The target was a bacterial plastocyanin-like domain-containing protein.

Target sequence: MFTVSVDREERVKMTLPQRLTTIPRYRETDAVNAPSPRTFTLDMTMRRGWTINGRTFEMTAVADDEKVRLGDLEVWSFINQGGRGGMGMGMGMGGMSQPHPMHVHGLQFQVLRRQVEPAWQSLWDTLGPGFVDEGWHDTVLVMPGERVDILLRFTDFEGWYLYHCHILEHEDMGMMRNYRVVAS

Starting binder: HHFFYEFFDLFQRFFKYADEDNFDKKFEEMFDYFDKKFGDSDDEEFSKRYKYYSKRFRKAFKAAKKFFKDNGNFRMFYMFFFQFFYQFFSS

The predicted pose of the binder on its target:
């Protein structure tokens, strides 16, 4: 279905089909790192709590693997290691297998794919109908035992940006990091 | 979306006093209320999109109930569905 609105400067205007043509999308093949995505392992440690790549929030800290170039399109992989140690989500306080809705500041991204460990497949089959992965997002739910690949482009400005688990308790415990957009 | 803040406020109010004994009823009440509020809104395109995903959320809710009763707790169930709606209303 399309809508036509008319005045002297807008005599013909058509709205293209919502799903295929009205939302520009990036192509994964244009990513500078497609064969080897930038990875972010989401994990719990006894000493540091909830971490991203073994790190917690430090006000201005940026690791080498958290630096990206202005204008680049990249694939990022969030990896929630739910199968390590065989622990389920109901095992004790703060169990090792929890979901993480990951929020990235400064942009919106596309969700490319989800990959799930065999041990978690039945849960994913159960929850899969609830995922809203189409379109543009600033947050993506990463389930235990899941790898989620996203496609994002650093288009605005050089600078320091946050990315973090959007669960307030995890964020307060420091499950948050900076990434830095540098000159290309 | 301007409905995002209404969703956020309503979702929190539905589950303010939720527990392991009443969460099923609370979720069903929320789904019924959300279906009327967002599924029958004046914005027909939004309401069609809401109805499509609401069916998927209800299907996920029915399928996940036993799993969370057996392996999880109410808080985990709350976080999954909060995020499902968050992704819908923020996109």
């Amino acid at each position: 279905m399309f809508t036509v609105s008319v005045d002297r400067e807008e005599r013909v205007k058509m709205t293209l089909p919502q799903r295929l043509t009205t939302i520009p999308r990036y192509r994964e093949t244009d990513a500078v790192n497609a064969p080897s995505p930038r990875t972010f392992t989401l994990d719990m440690t006894m000493r540091r709590g909830w971490t991203i790549n073994g790190r917690t929030f430090e006000m201005t800290a940026v690791a080498d693997d958290e630096k990206v170039r202005l204008g680049d399109l990249e694939v990022w992989s969030f990896i929630n290691q739910g199968g390590r140690g065989g622990m389920g989500m109901g095992m004790g306080m703060g169990g090792m297998s929890q979901p993480h809705p990951m929020h990235v500041h400064g942009l919106q991204f596309q969700v490319l794919r989800r990959q799930v460990e065999p041990a978690w497949q039945s849960l994913w089959d159960t929850l899969g109908p609830g995922f809203v992965d189409e379109g543009w997002h600033d947050t993506v739910l990463v389930m235990p035992g899941e790898r989620v690949d996203i496609l994002l482009r650093f288009t605005d400005f050089e600078g320091w940006y946050l990315y973090h688990c959007h669960i307030l308790e995890h964020e307060d415990m420091g499950m948050m990091r900076n990434y830095r957009v540098v000159a290309s | 979306h301007h409905f995002f803040y209404e969703f956020f406020d309503l979702f929190q109010r539905f589950f303010k006093y939720a527990d392991e004994d009443n969460f099923d009823k609370k979720f069903e009440e929320m789904f019924d209320y959300f279906d009327k509020k967002f599924g029958d809104s004046d914005d027909e395109e939004f309401s069609k999109r809401y109805k499509y995903y609401s069916k998927r959320f209800r299907k996920a809710f029915k399928a996940a109930k036993k799993f969370f009763k057996d392996n999880g707790n109410f808080r985990m169930f709350y976080m999954f569905f909060f995020q499902f709606f968050y992704q819908f209303f923020s996109s």

All structures and outcomes here were computed, by comparing predicted interfaces, and none was measured.

The first round tested the binder swap A64F, and the predicted verdict was a loss. A64, in helix 3, had only grazed the target's T126 and L127, and with phenylalanine there the binder could not be placed reliably. A large ring probably did not fit so close to the target's helix.

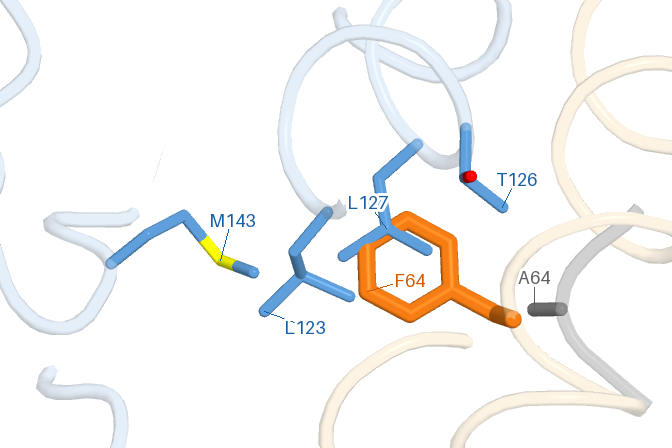
A64F beside target L123, T126, L127 and M143, with the old side chain in gray, the new one in orange and target residues in blue. Throughout, dashed lines are the polar contacts of just the one model drawn; some don't hold up in repeat predictions, and the text doesn't count them.

Next came F84L in helix 4, which greatly helped predicted binding. F84 had rested against target G130, F131 and L141, and leucine kept only G130 and F131. The binder shifted, bringing its F3, F4 and F7 onto target P17, H166 and M14, respectively. The smaller side chain may have let the whole binder settle better. This variant became the parent, the design on which further swaps were made.

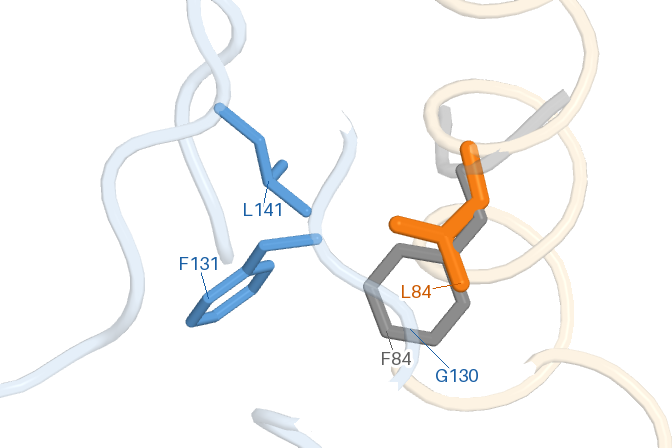
F84L with target G130, F131 and L141.

The Q87N variant was predicted to bind more tightly than its parent. In helix 4, Q87 had hydrogen-bonded to the target backbone at V132 and L141. Asparagine bonded instead to target H137 and the backbone of T139. It carries the same amide on a shorter arm, which plausibly suited these partners and left less flexibility to restrain. The swap was kept.

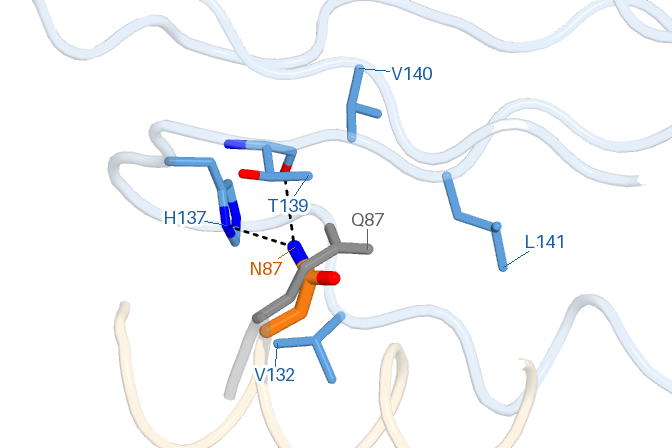
Q87N with target V132, H137, T139, V140 and L141.

With the new parent as the baseline, K37V lowered predicted affinity. Neither residue at this helix 2 position had a lasting contact with the target. New packing appeared elsewhere, including binder F3 on target L16, so the contacts did not explain the loss.

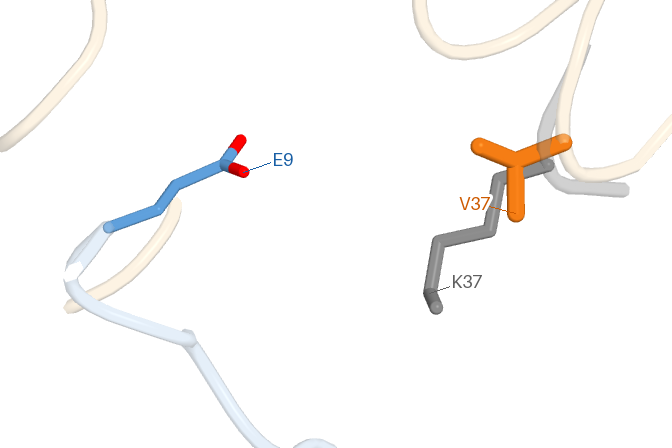
K37V with target E9.

Following F8Q, the modelled complex showed impaired binding. F8, in helix 1, had lain against target L168, whereas glutamine found no regular partner. A polar amide was probably a poor substitute for a ring beside that leucine.

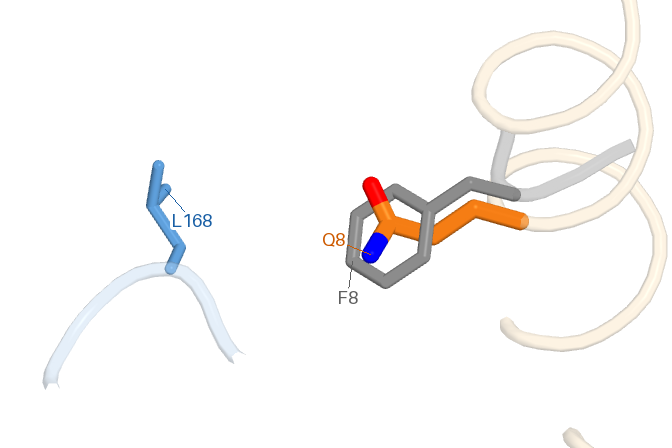
F8Q with target L168.

Predicted engagement of the target waned sharply with F68K. The helix 3 phenylalanine had packed against target L127, and the lysine variant had no dependable pose. Putting a charge in place of the ring likely disrupted this hydrophobic contact, and perhaps the binder's own packing too.

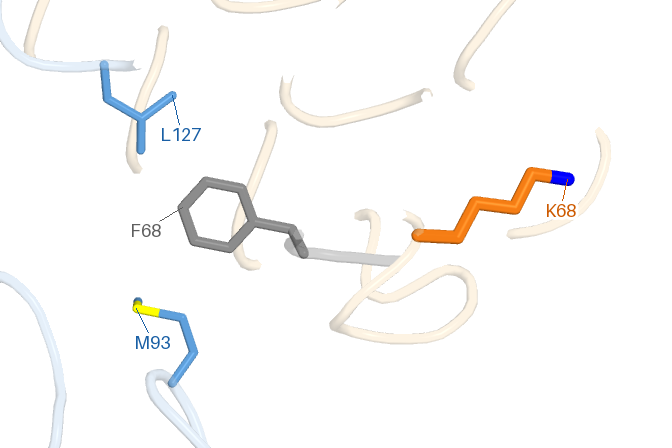
F68K with target M93 and L127.

For F4V, the computed verdict was a loss. F4, in helix 1, had met target H166, which valine apparently could not reach. The binder moved, and its F3 and F7 also lost their packing on target M14 and P17. Although binder A63 gained target T126, shortening this side chain seemed to loosen helix 1.

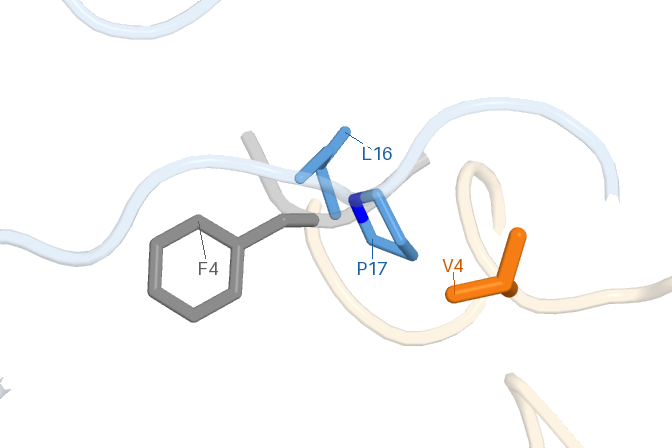
F4V with target L16 and P17.

Binding was evaluated for S90I, which hurt it badly in the prediction. Near the end of helix 4, serine had brushed target P17 and W136, and isoleucine only skimmed W136. As the pose shifted, binder N87 lost its hydrogen bond to target H137, and binder F38 and Y53 came off target L16 and E134. The branched, nonpolar side chain seemed to disturb useful contacts while adding little of its own.

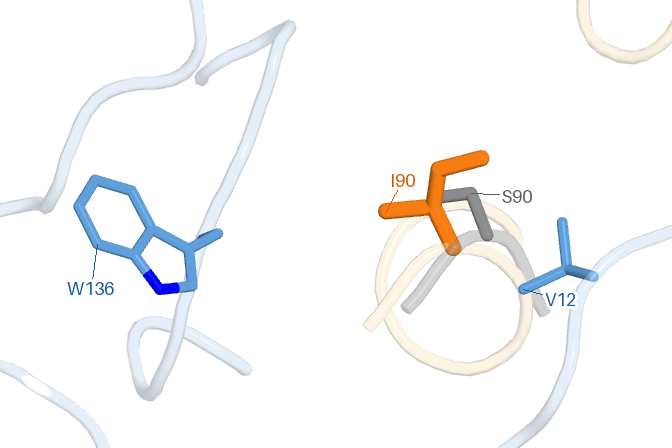
S90I with target V12 and W136.

A variant combining A64V, L84N and S90K was predicted to bind more tightly than the parent. V64 added target T126 to the L127 contact that alanine had made in the parent. N84 retained target G130 and F131, reached V132 and hydrogen-bonded to its backbone, which a leucine side chain cannot do. K90 had no consistent partner in this round.

The binder also shifted. Its R56 gained a hydrogen bond to the target's F131 backbone and a salt bridge to E134, and its K59 met target P129, while its F3 and F4 lost their contacts. No single swap could be credited, and all three were carried forward.

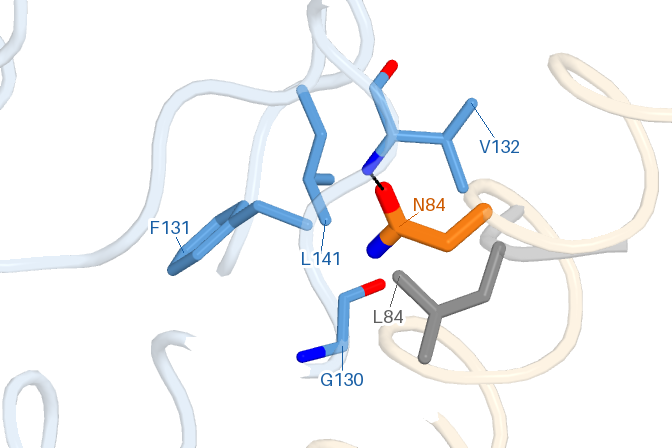
L84N with target G130, F131, V132 and L141.

Against that parent, K59F raised predicted affinity. Both side chains at this helix 3 position lay on target P129, so the partner stayed the same. Aromatic rings stack well on proline, and phenylalanine probably covered it better than a flexible, charged lysine. F59 joined the parent.

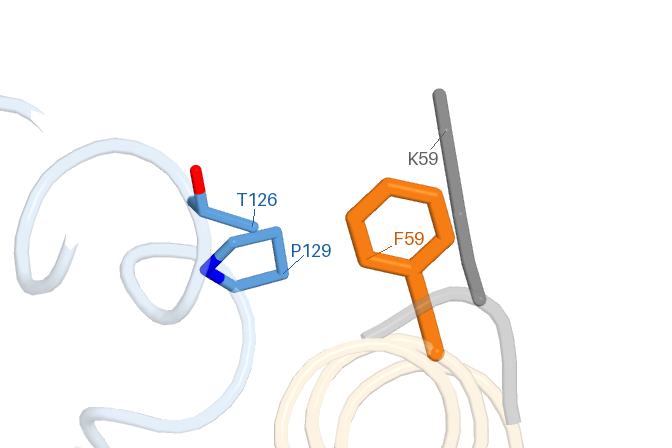
K59F with target T126 and P129.

Following F80I, predicted binding was severely impaired. From helix 4, F80 had spanned target L127, G130, F131 and M143, and with isoleucine no trustworthy pose emerged. A shorter, branched side chain likely could not fill this hydrophobic patch as the flat ring had.

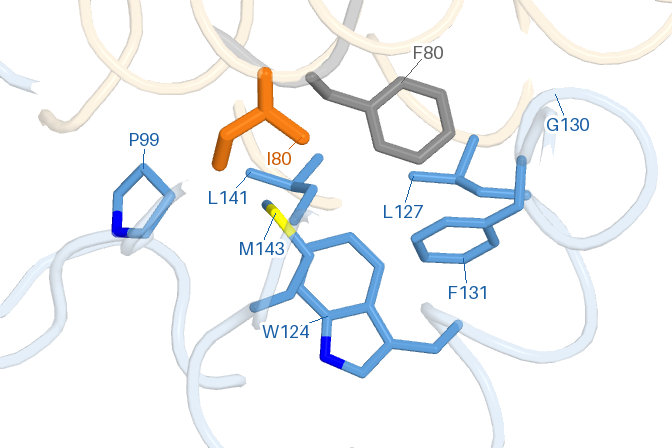
F80I with target P99, W124, L127, G130, F131, L141 and M143.

Modelled engagement waned when R56K, F67K and F80I were made together. The binder took a different pose. K56 kept the salt bridge to target E134 but lacked arginine's hydrogen bonds to the P129 and F131 backbone. Position 67 traded target M91 and L123 for T126, and I80 held target L127, G130 and F131 but missed M143. The decline was milder than with F80I alone, possibly because of the new pose, and the separate effects of R56K and F67K remained unknown.

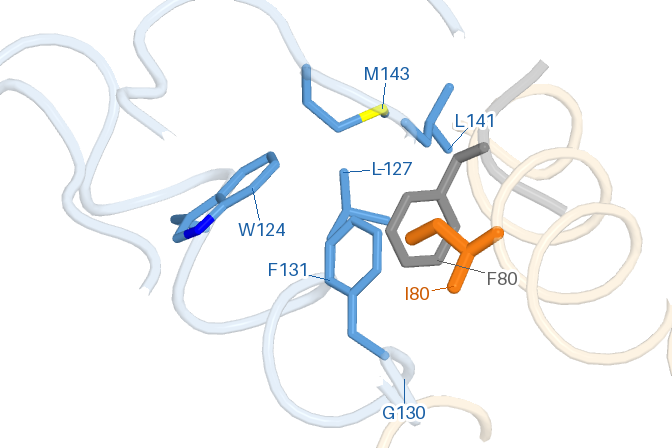
F80I with target W124, L127, G130, F131, L141 and M143.

The predicted verdict on R49L was neutral. Arginine at this helix 3 position had no persistent target contact, while leucine reached target L20. An added hydrophobic contact was evidently not enough here, and the parent kept R49.

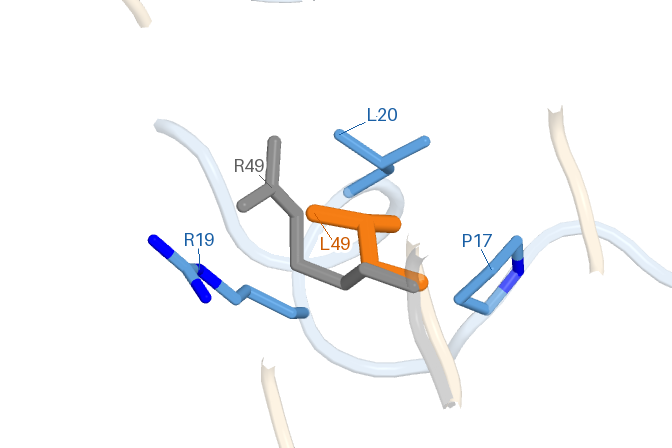
R49L with target P17, R19 and L20.

Binding was evaluated for K48E, R56K and Q83T together, which greatly hurt it in the model. Position 48 had no stable target contact with either charge. K56 held on to target P129 but lost the F131 backbone bond and the E134 salt bridge. In helix 4, the shorter T83 kept target L141 but not P101. The pose shifted, taking binder N84 off target G130 and bringing binder H1 to target H103 and H166. Losses in both helices 3 and 4 may have contributed, though the blame could not be divided.

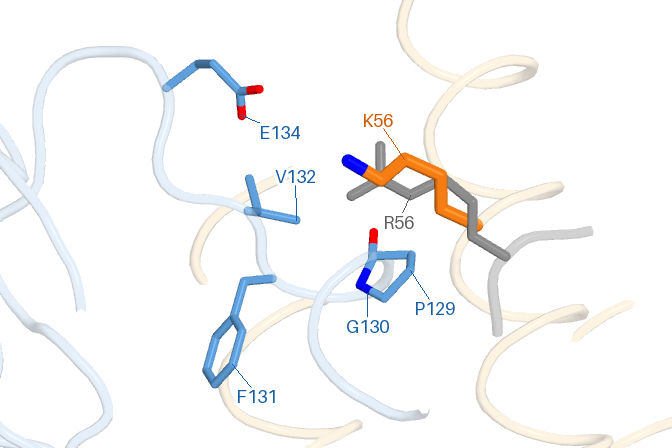
R56K with target P129, G130, F131, V132 and E134.

The Y5M variant was predicted to bind less tightly than the parent. Neither residue at this helix 1 position engaged the target steadily. The binder shifted, and its F4 and F46 gained packing on target H166 and L16, which left the decline unexplained.

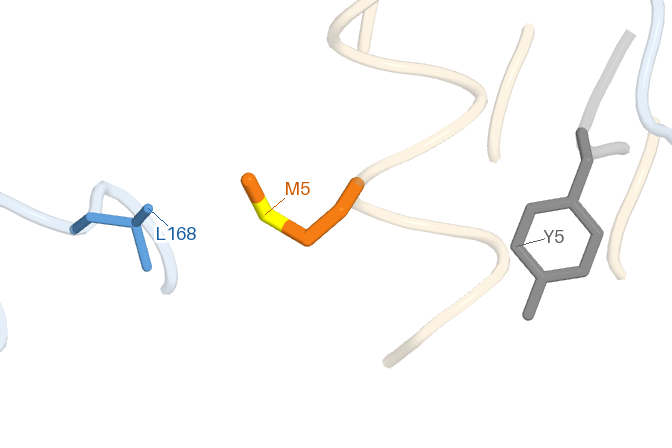
Y5M with target L168.

Relative to the same parent, F88L lowered predicted affinity. In helix 4, leucine packed against target V132, which phenylalanine had hardly reached. However, the pose moved: binder R56 lost its links to target F131 and E134, and binder N84 left target G130. The local gain seemed to cost more valuable contacts nearby.

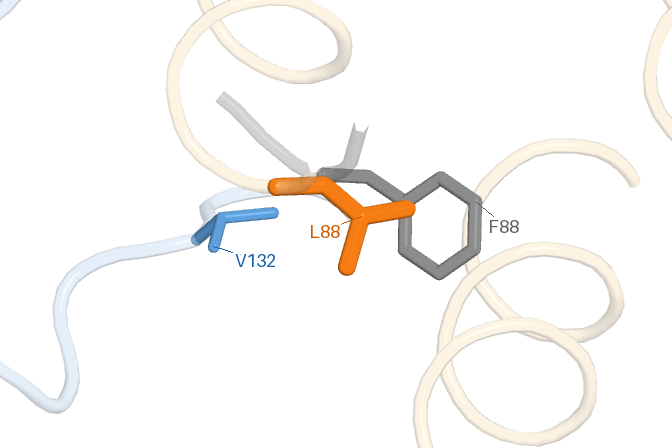
F88L with target V132.

Following Y5M, F59P and F67L in combination, modelled binding was heavily impaired. M5 again had no firm target contact. P59 gave up target P129 and only grazed T126, while L67 exchanged target M91 for W120 and W124, keeping L123. The binder shifted, pressing its A63 against the target's helix, and its R56 lost the backbone bonds and salt bridge. Proline may have distorted helix 3, but Y5M had been unfavorable alone, and neither of the other swaps was isolated.

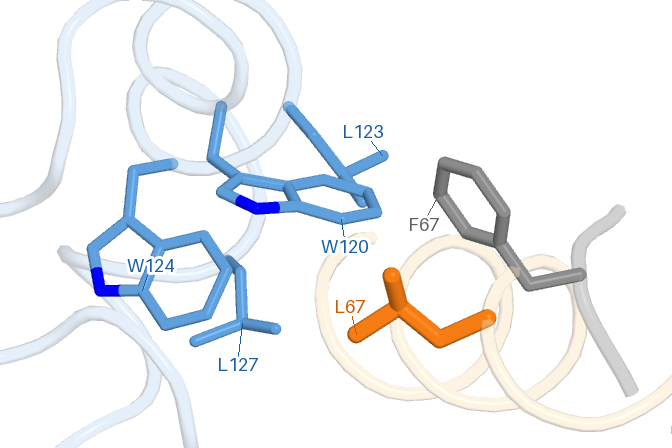
F67L with target W120, L123, W124 and L127.

Predicted engagement fell steeply with F80M. Where F80 had covered target L127, G130, F131 and M143, methionine left the binder without a reliable pose. As with isoleucine, hydrophobicity alone did not suffice, suggesting that the ring's breadth and rigidity mattered.

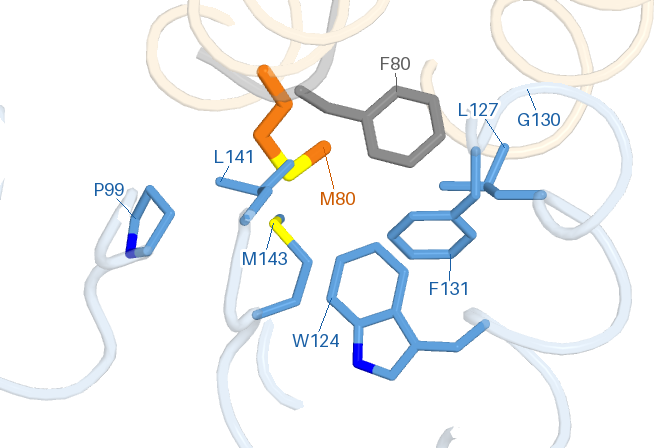
F80M with target P99, W124, L127, G130, F131, L141 and M143.

The best design overall was the parent produced by K59F. It differed from the start by K59F, A64V, F84N, Q87N and S90K, and was predicted to bind far better, with a confidently modelled interface.

Best design: HHFFYEFFDLFQRFFKYADEDNFDKKFEEMFDYFDKKFGDSDDEEFSKRYKYYSKRFRFAFKAVKKFFKDNGNFRMFYMFFFQNFYNFFKS

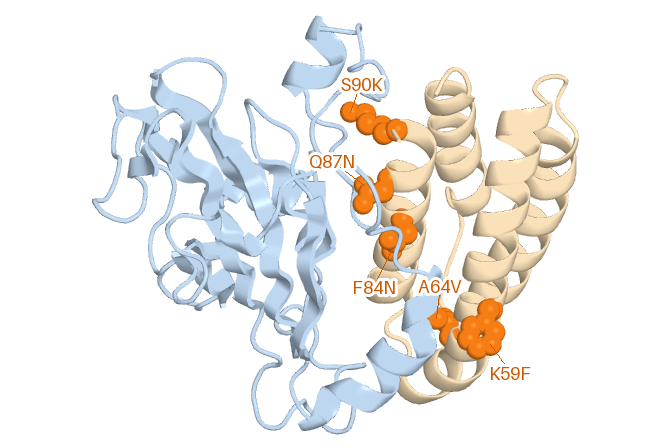
The whole final complex, with the target in pale blue, the binder in pale orange and side chains that differ from the start as orange spheres.

For this target, the predictions favored an interface carried by binder helices 3 and 4, with phenylalanine at 80 over target L127, G130, F131 and M143. Around it, binder V64, F67, M76, F77 and M79 covered hydrophobic surface that included target M91, P99, L123 and L127. Phenylalanine was also preferred to lysine at 68, and at 59 against target P129.

Along the target stretch from P129 to T139, the favored design paired packing by binder Y53 and F57 with well-placed polar groups. Binder R56 reached the target backbone and E134, and short amides at 84 and 87 bonded to the backbone at target V132 and T139. In the final model, binder K90 also formed a salt bridge with target D138, although lysine there was never tested alone.

The predictions argued against replacing the ring at binder position 80, against phenylalanine at 64 or 84, and against isoleucine at 90. They also favored keeping binder F4, Y5, F8, K37 and F88, even though these lay outside the final interface. An extra contact was no guarantee of a predicted gain, especially when the binder shifted and gave up the polar bonds of R56 or N87.